Side-chain substitutions in a minibinder against a bacterial death domain-containing protein

The binder covers a largely helical patch on a death domain-containing protein from Bacillota. A serine, a proline, an isoleucine and a leucine follow one another in this patch, offering a hydroxyl group beside a stretch of nonpolar surface, while several arginines and an aspartate contribute charge. Every statement about binding here rests on a prediction of the interface, so structures and outcomes alike are computed rather than measured.

The target sequence, which may be one domain of the protein, is: MSELHLLDILAARRGCFISDLNLSPILRRAALLDLCRMETNKFPLSQWQDTVRYLTGIEKDFASIEEIKAFLRNEVKL

The starting design, a minibinder of 79 residues, is: SRLRELDEKFQEAFDEAAALVRGRKGSSASKVALIRVNFGALKEYMVEEFEAEGISERDADELLEKFENMAARLIRELQ

Co-folded model of the target and the binder:
Amino acid sequence: MSELHLLDILAARRGCFISDLNLSPILRRAALLDLCRMETNKFPLSQWQDTVRYLTGIEKDFASIEEIKAFLRNEVKL
Amino acid sequence: SRLRELDEKFQEAFDEAAALVRGRKGSSASKVALIRVNFGALKEYMVEEFEAEGISERDADELLEKFENMAARLIRELQ
Repeated sequence: MSELHLLDILAARRGCFISDLNLSPILRRAALLDLCRMETNKFPLSQWQDTVRYLTGIEKDFASIEEIKAFLRNEVKL
Repeated sequence: SRLRELDEKFQEAFDEAAALVRGRKGSSASKVALIRVNFGALKEYMVEEFEAEGISERDADELLEKFENMAARLIRELQ
């Protein structure tokens, strides 16, 4: 019985592999935007932390999903 | 101009994606699918920037058509 990680959802939404989200700048940006727009209560904080670390490479200790979203708004376009 | 700056930014993003797809092992069909996924995301990015910068519909459509044609050309190369 497999359970979907937040990264699995982001990759499936874009029709690609998780690795494509990291390697393609366009897809990485799209995934970060998708993440910023997602509902906060569907996945645990740990998965949000894993996902941000994977997509950005930044080793920041975020205390909440809202802190992550605020960071992403600044990081992406934004 | 702002439009020229956006054109240059999107060109760089497209070129990076194209290089990744060309270097990827796999079937022609899998590479074409990946180009379509990347261009779809680029198109969303372009629309967002056009709205944020107040780019006219005419200019936006012309630039979108340019990149659509570039994606179509890349697809033809890989088939």

In the starting model, the binder's first helix places A13, E16 and L20 against target I26, P25 and S24, respectively, and R24 in the following loop pairs with target D20. From the second helix, V37, N38, L42 and Y45 meet the target between S24 and R29, while E44 and E48 form salt bridges with target arginines. Each mutant is made from the running best, initially this design, and compared with it.

1. A to W at position 13, in the first helix, improves predicted binding. Alanine touches only target I26, whereas tryptophan also reaches P25 and R29, and binder N38 and A41 gain contact with target I26. The larger side chain probably covers nonpolar surface that a methyl group leaves exposed. This mutant becomes the running best.

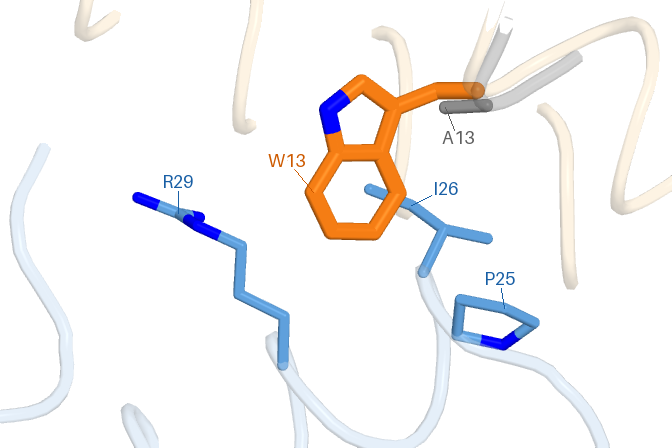
A to W at position 13, with the old side chain in gray, the new one in orange, and target P25, I26 and R29 in blue. Dashes in these pictures mark polar contacts in a single prediction; the text follows the consensus of the predictions, so the two can differ.

2. With N to A at position 38, in the second helix, the modelled interaction gets weaker. Asparagine forms a hydrogen bond to target S24 and lies against I26 and L27. Alanine cannot make that bond and only grazes the nonpolar pair, so both losses may contribute. N38 is kept.

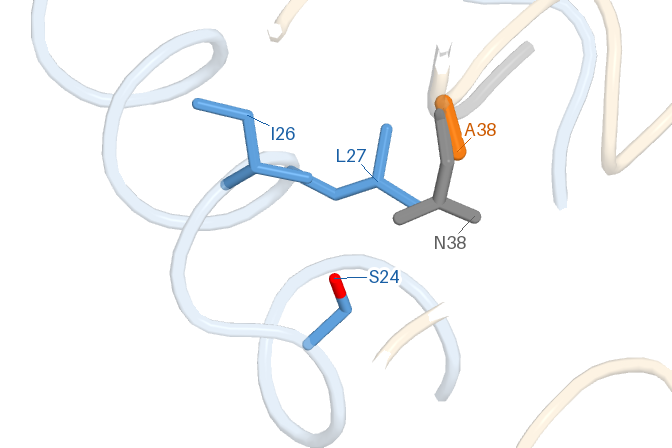
N to A at position 38, with target S24, I26 and L27.

3. A mutant combining A to S at position 41, L to Q at position 42 and Y to H at position 45 underperforms greatly in silico. The original residues, all in the second helix, rest against target I26, and the mutant cannot be placed reliably on the target. Surrounding an isoleucine with more polar groups is a plausible cause, although no single substitution can be blamed. None is retained.

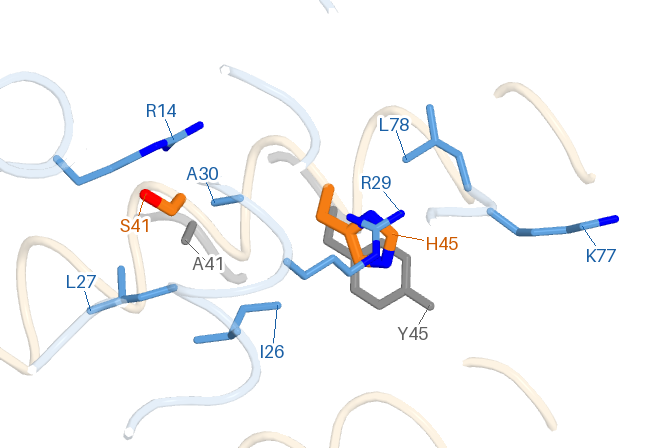
Y to H at position 45 and A to S at position 41, overlaid on the earlier pose, with target residues including I26, L27, R29 and A30.

4. V to E at position 37, in the second helix, is strongly disfavored by the calculation. Valine sits against target L27, while glutamate lies against target R14 and G15 without forming a salt bridge. Binder N38, A41 and Y45 also lose contact with target I26, suggesting that the charged group disturbs the seating of the helix. Valine stays.

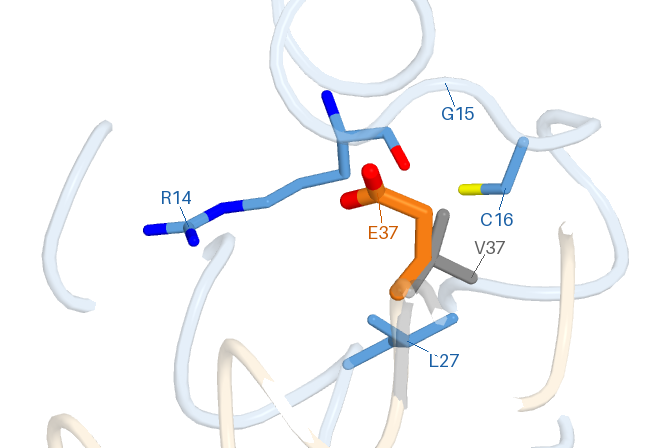
V to E at position 37, with target R14, G15, C16 and L27.

5. W to L at position 13 leaves predicted binding essentially unchanged. Leucine still touches target I26 but gives up P25 and R29, and binder N38, A41 and Y45 lose their contact with that isoleucine. The wider reach of tryptophan therefore seems dispensable, and its advantage over alanine may come mainly from nonpolar bulk beside target I26. The running best keeps W13.

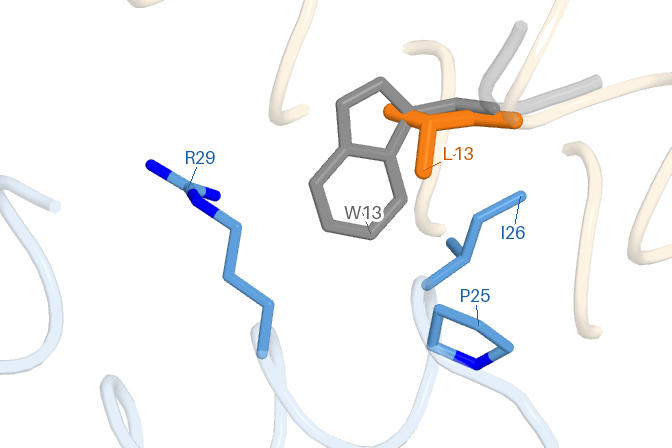
W to L at position 13, with target P25, I26 and R29.

6. After R to F at position 24, in the binder's loop, the modelled interface deteriorates sharply. Arginine forms a salt bridge with target D20, which an uncharged ring cannot replace, and the prediction finds no dependable arrangement for the new complex. The lost charge pairing is a likely cause, and arginine is retained.

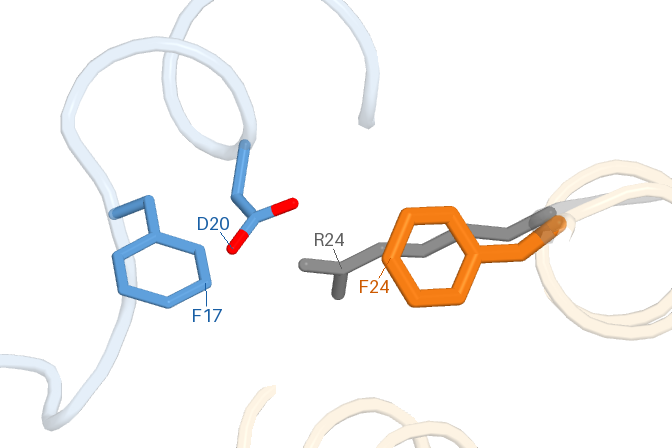
R to F at position 24, overlaid on the earlier pose, with target F17 and D20.

7. Together, W to F at position 13, E to W at position 16 and A to I at position 41 greatly reduce predicted binding. In the running best, binder W13 and A41 both meet target I26, and binder E16 only brushes target P25. The mutant's placement is too uncertain to assign contacts. Added bulk at position 16 or 41 could crowd the interface, but the effects cannot be separated, and the whole set is dropped.

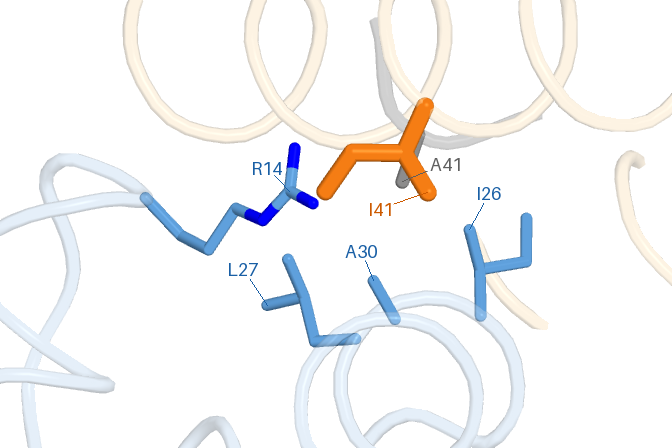
A to I at position 41, with target R14, I26, L27 and A30.

8. L to I at position 20, in the first helix, performs about as well in silico as the running best. Leucine rests on target S24, whereas isoleucine only skims L23, S24 and P25, and binder E16 gains contact with target P25. The position appears to tolerate a change of nonpolar shape, but the substitution is not carried forward.

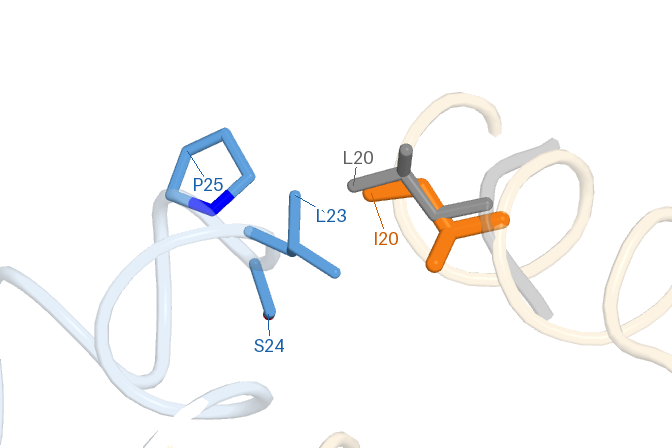
L to I at position 20, with target L23, S24 and P25.

9. L to Y at position 34, in the second helix, makes the modelled interaction much weaker. Leucine lies against target D20, the partner of binder R24, and with tyrosine no trustworthy binding geometry emerges. One possibility is that the ring is too large for the space beside this salt bridge. Leucine remains.

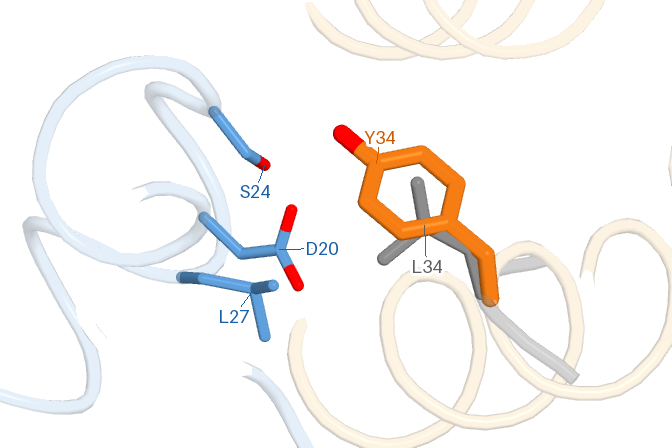
L to Y at position 34, with target D20, S24 and L27.

10. With L to V at position 42, predicted binding is greatly reduced. Leucine contacts target I26, and the valine mutant cannot be positioned with confidence. Valine is also nonpolar, but it is shorter, branches closer to the backbone and suits a helix less well, so hydrophobicity alone seems insufficient here. The running best stands.

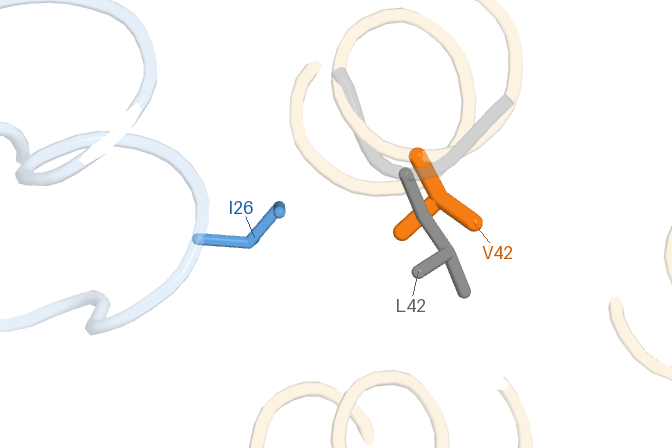
L to V at position 42, with target I26.

11. The mutant carrying N to Q at position 38 outperforms the running best in silico. Like asparagine, glutamine forms a hydrogen bond to target S24 and lies against I26 and L27. Binder E16 gains contact with target P25, but it does so in mutant 8 without benefit. The contacts thus leave the gain unexplained, although the extra methylene may let the amide reach the serine more comfortably. Q38 joins W13 in the running best.

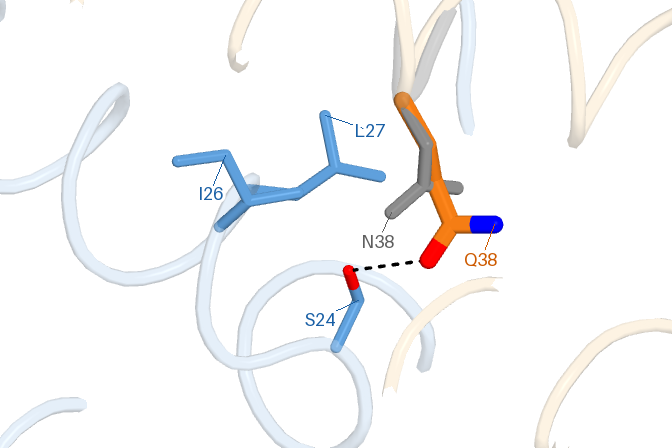
N to Q at position 38, with target S24, I26 and L27.

12. The combination of R to K at position 2, V to I at position 37 and A to F at position 52 is disfavored by the calculation. Position 2 in the first helix and position 52 in the second make no persistent contact with the target before or after, and isoleucine touches target G15 and L27 just as valine does. These contacts reveal no cause for the decline. All three substitutions are discarded.

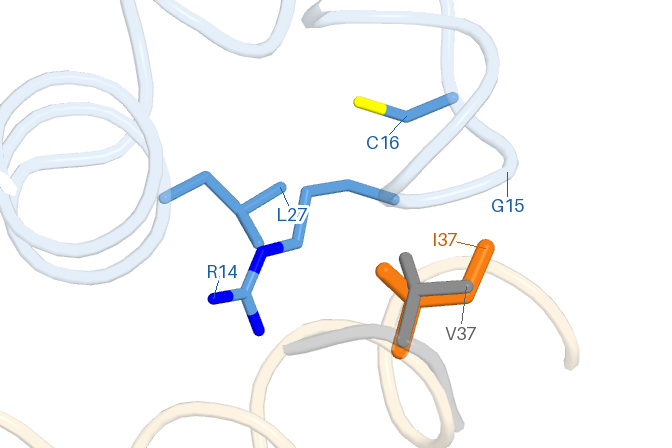
V to I at position 37, with target R14, G15, C16 and L27.

13. L to V at position 42, now in the presence of Q38, underperforms by a wide margin in silico. Valine still touches target I26, and binder Y45 gains target L33, but binder W13, L20 and V37 lose target P25, L23 and G15, respectively. The binder may have to shift to bring the shorter side chain into contact, at a cost to both helices. L42 is kept.

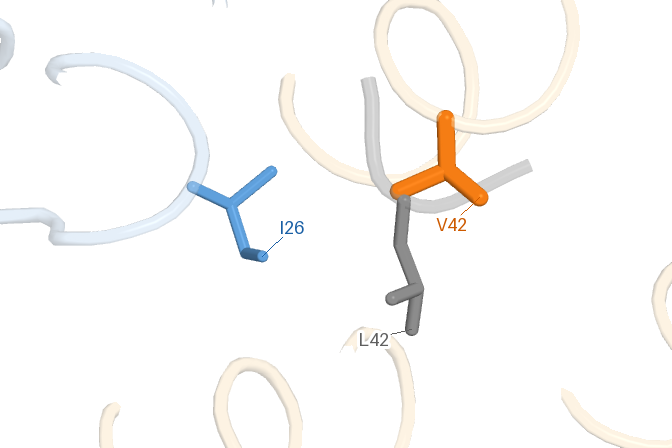
L to V at position 42 in the design carrying Q38, with target I26.

14. Q to E at position 38 causes the modelled interface to deteriorate severely. Glutamate preserves the hydrogen bond to target S24 and the contact with L27, but both it and binder Y45 lose target I26, which binder A17 now touches. Because glutamate and glutamine are nearly the same size, the penalty probably comes from partly burying a charge beside nonpolar residues. Glutamine stays.

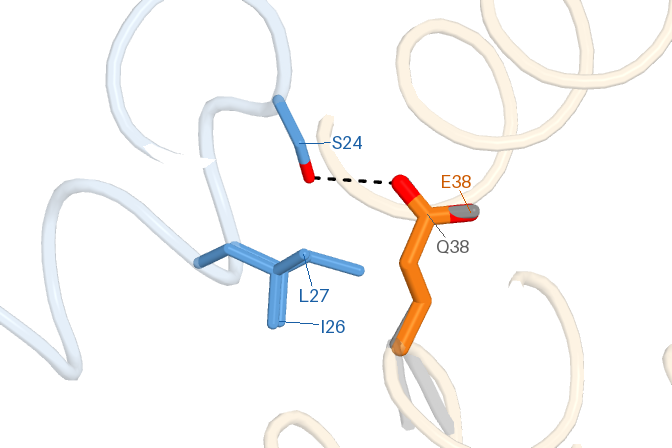
Q to E at position 38, with target S24, I26 and L27.

15. After A to K at position 52, predicted binding is about the same. Alanine makes no lasting contact with the target, and lysine comes only marginally within reach of target K77, consistent with a position at the fringe of the interface. The substitution is not adopted.

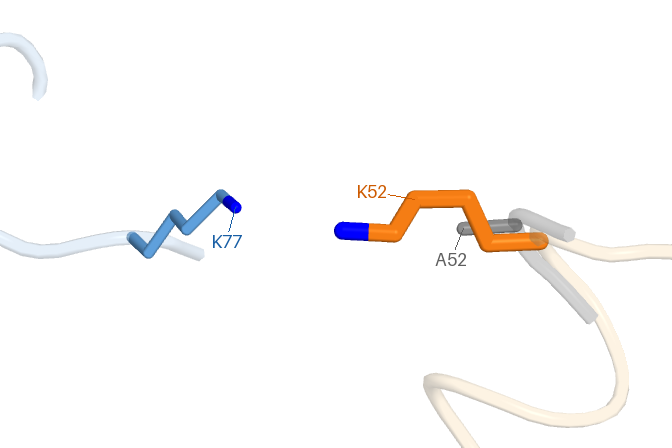
A to K at position 52, with target K77.

16. L to I at position 34 weakens the modelled interaction. Both isomers lie against target D20, but binder V37 loses target G15 in the mutant. Branching nearer the backbone may alter the local fit, which, taken with the tyrosine in mutant 9, suggests a site sensitive to shape. The running best retains leucine.

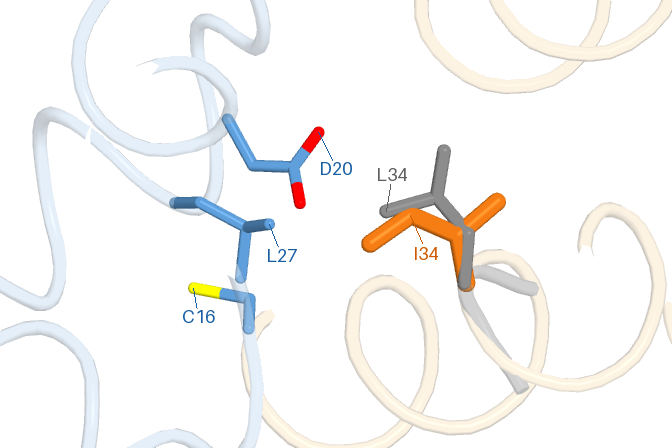
L to I at position 34, with target C16, D20 and L27.

17. Y to R at position 45 is heavily disfavored by the calculation. Tyrosine lies across target I26 and R29, whereas the arginine mutant yields no reliable model of the complex. An aromatic ring can cover both an isoleucine and the aliphatic part of an arginine, and the substitution probably sacrifices that fit while bringing positive charge near target R29. Y45 is kept.

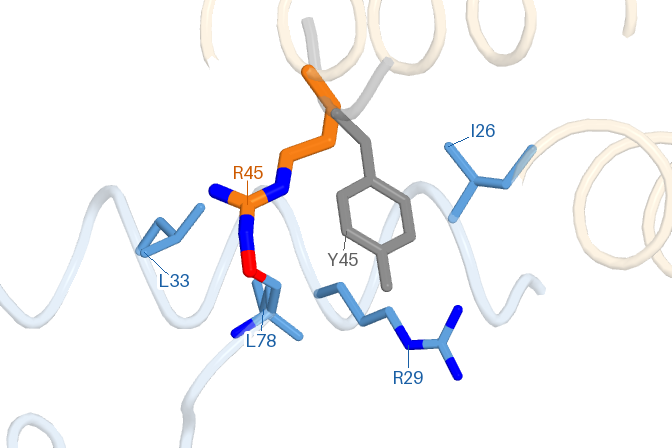
Y to R at position 45, with target I26, R29, L33 and L78.

18. With E to N at position 16, A to K at position 33 and I to F at position 35, the modelled interface improves. Asparagine maintains glutamate's contact with target P25. In the second helix, K33 lightly brushes target G15 where alanine has no regular partner, and position 35 has none with either residue. Binder V37 exchanges target G15 for R14, and binder L20 loses target L23. These small changes do not explain the gain or single out a substitution, and all three are carried forward.

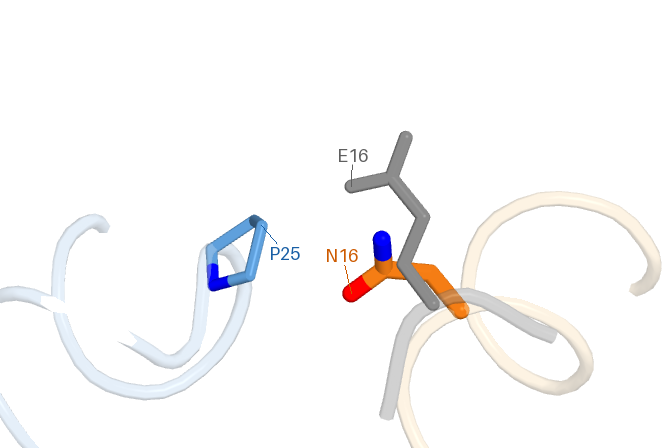
E to N at position 16, with target P25.

Mutant 18 is the best design overall. It differs from the start by W13, N16, K33, F35 and Q38, its predicted binding is greatly improved over that of the starting design, and its interface is modelled with confidence.

Its sequence is: SRLRELDEKFQEWFDNAAALVRGRKGSSASKVKLFRVQFGALKEYMVEEFEAEGISERDADELLEKFENMAARLIRELQ

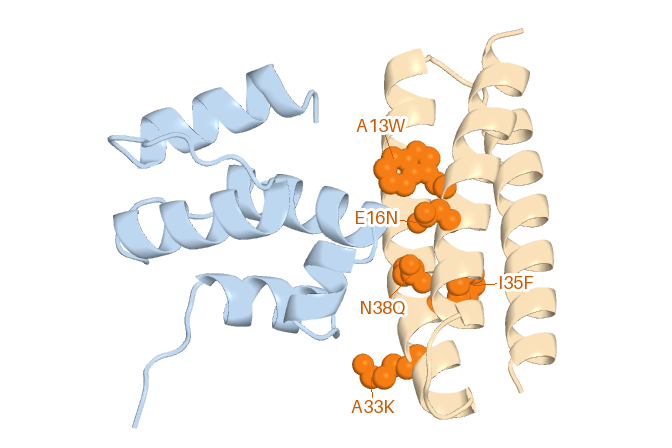
The final complex, with the target in pale blue, the binder in pale orange and the side chains that differ from the start as orange spheres.

Against this target, the predictions favor a binder that fits nonpolar side chains closely around target P25, I26 and L27. On the binder, this means a large hydrophobic residue at position 13, where tryptophan and leucine fare similarly, together with valine at 37, leucine at 42 and tyrosine at 45. At position 38 they favor a neutral amide, preferably glutamine, that forms a hydrogen bond to target S24 while covering its nonpolar neighbors.

Around this center, the favored design pairs binder R24 with target D20 and keeps binder L34 against the same aspartate. Binder E44 pairs with target R14, and binder E48 with target R29 and R37, although neither glutamate is tested by substitution. Binder N16, K33 and F35 are supported only as a group, and positions 20 and 52 tolerate isoleucine and lysine, respectively. The predictions argue against glutamate at 37 or 38, alanine at 38, arginine at 45, phenylalanine at 24, and making positions 41, 42 and 45 more polar together. They also call for care with conservative substitutions, since even valine at 42 or isoleucine at 34 reduces predicted binding.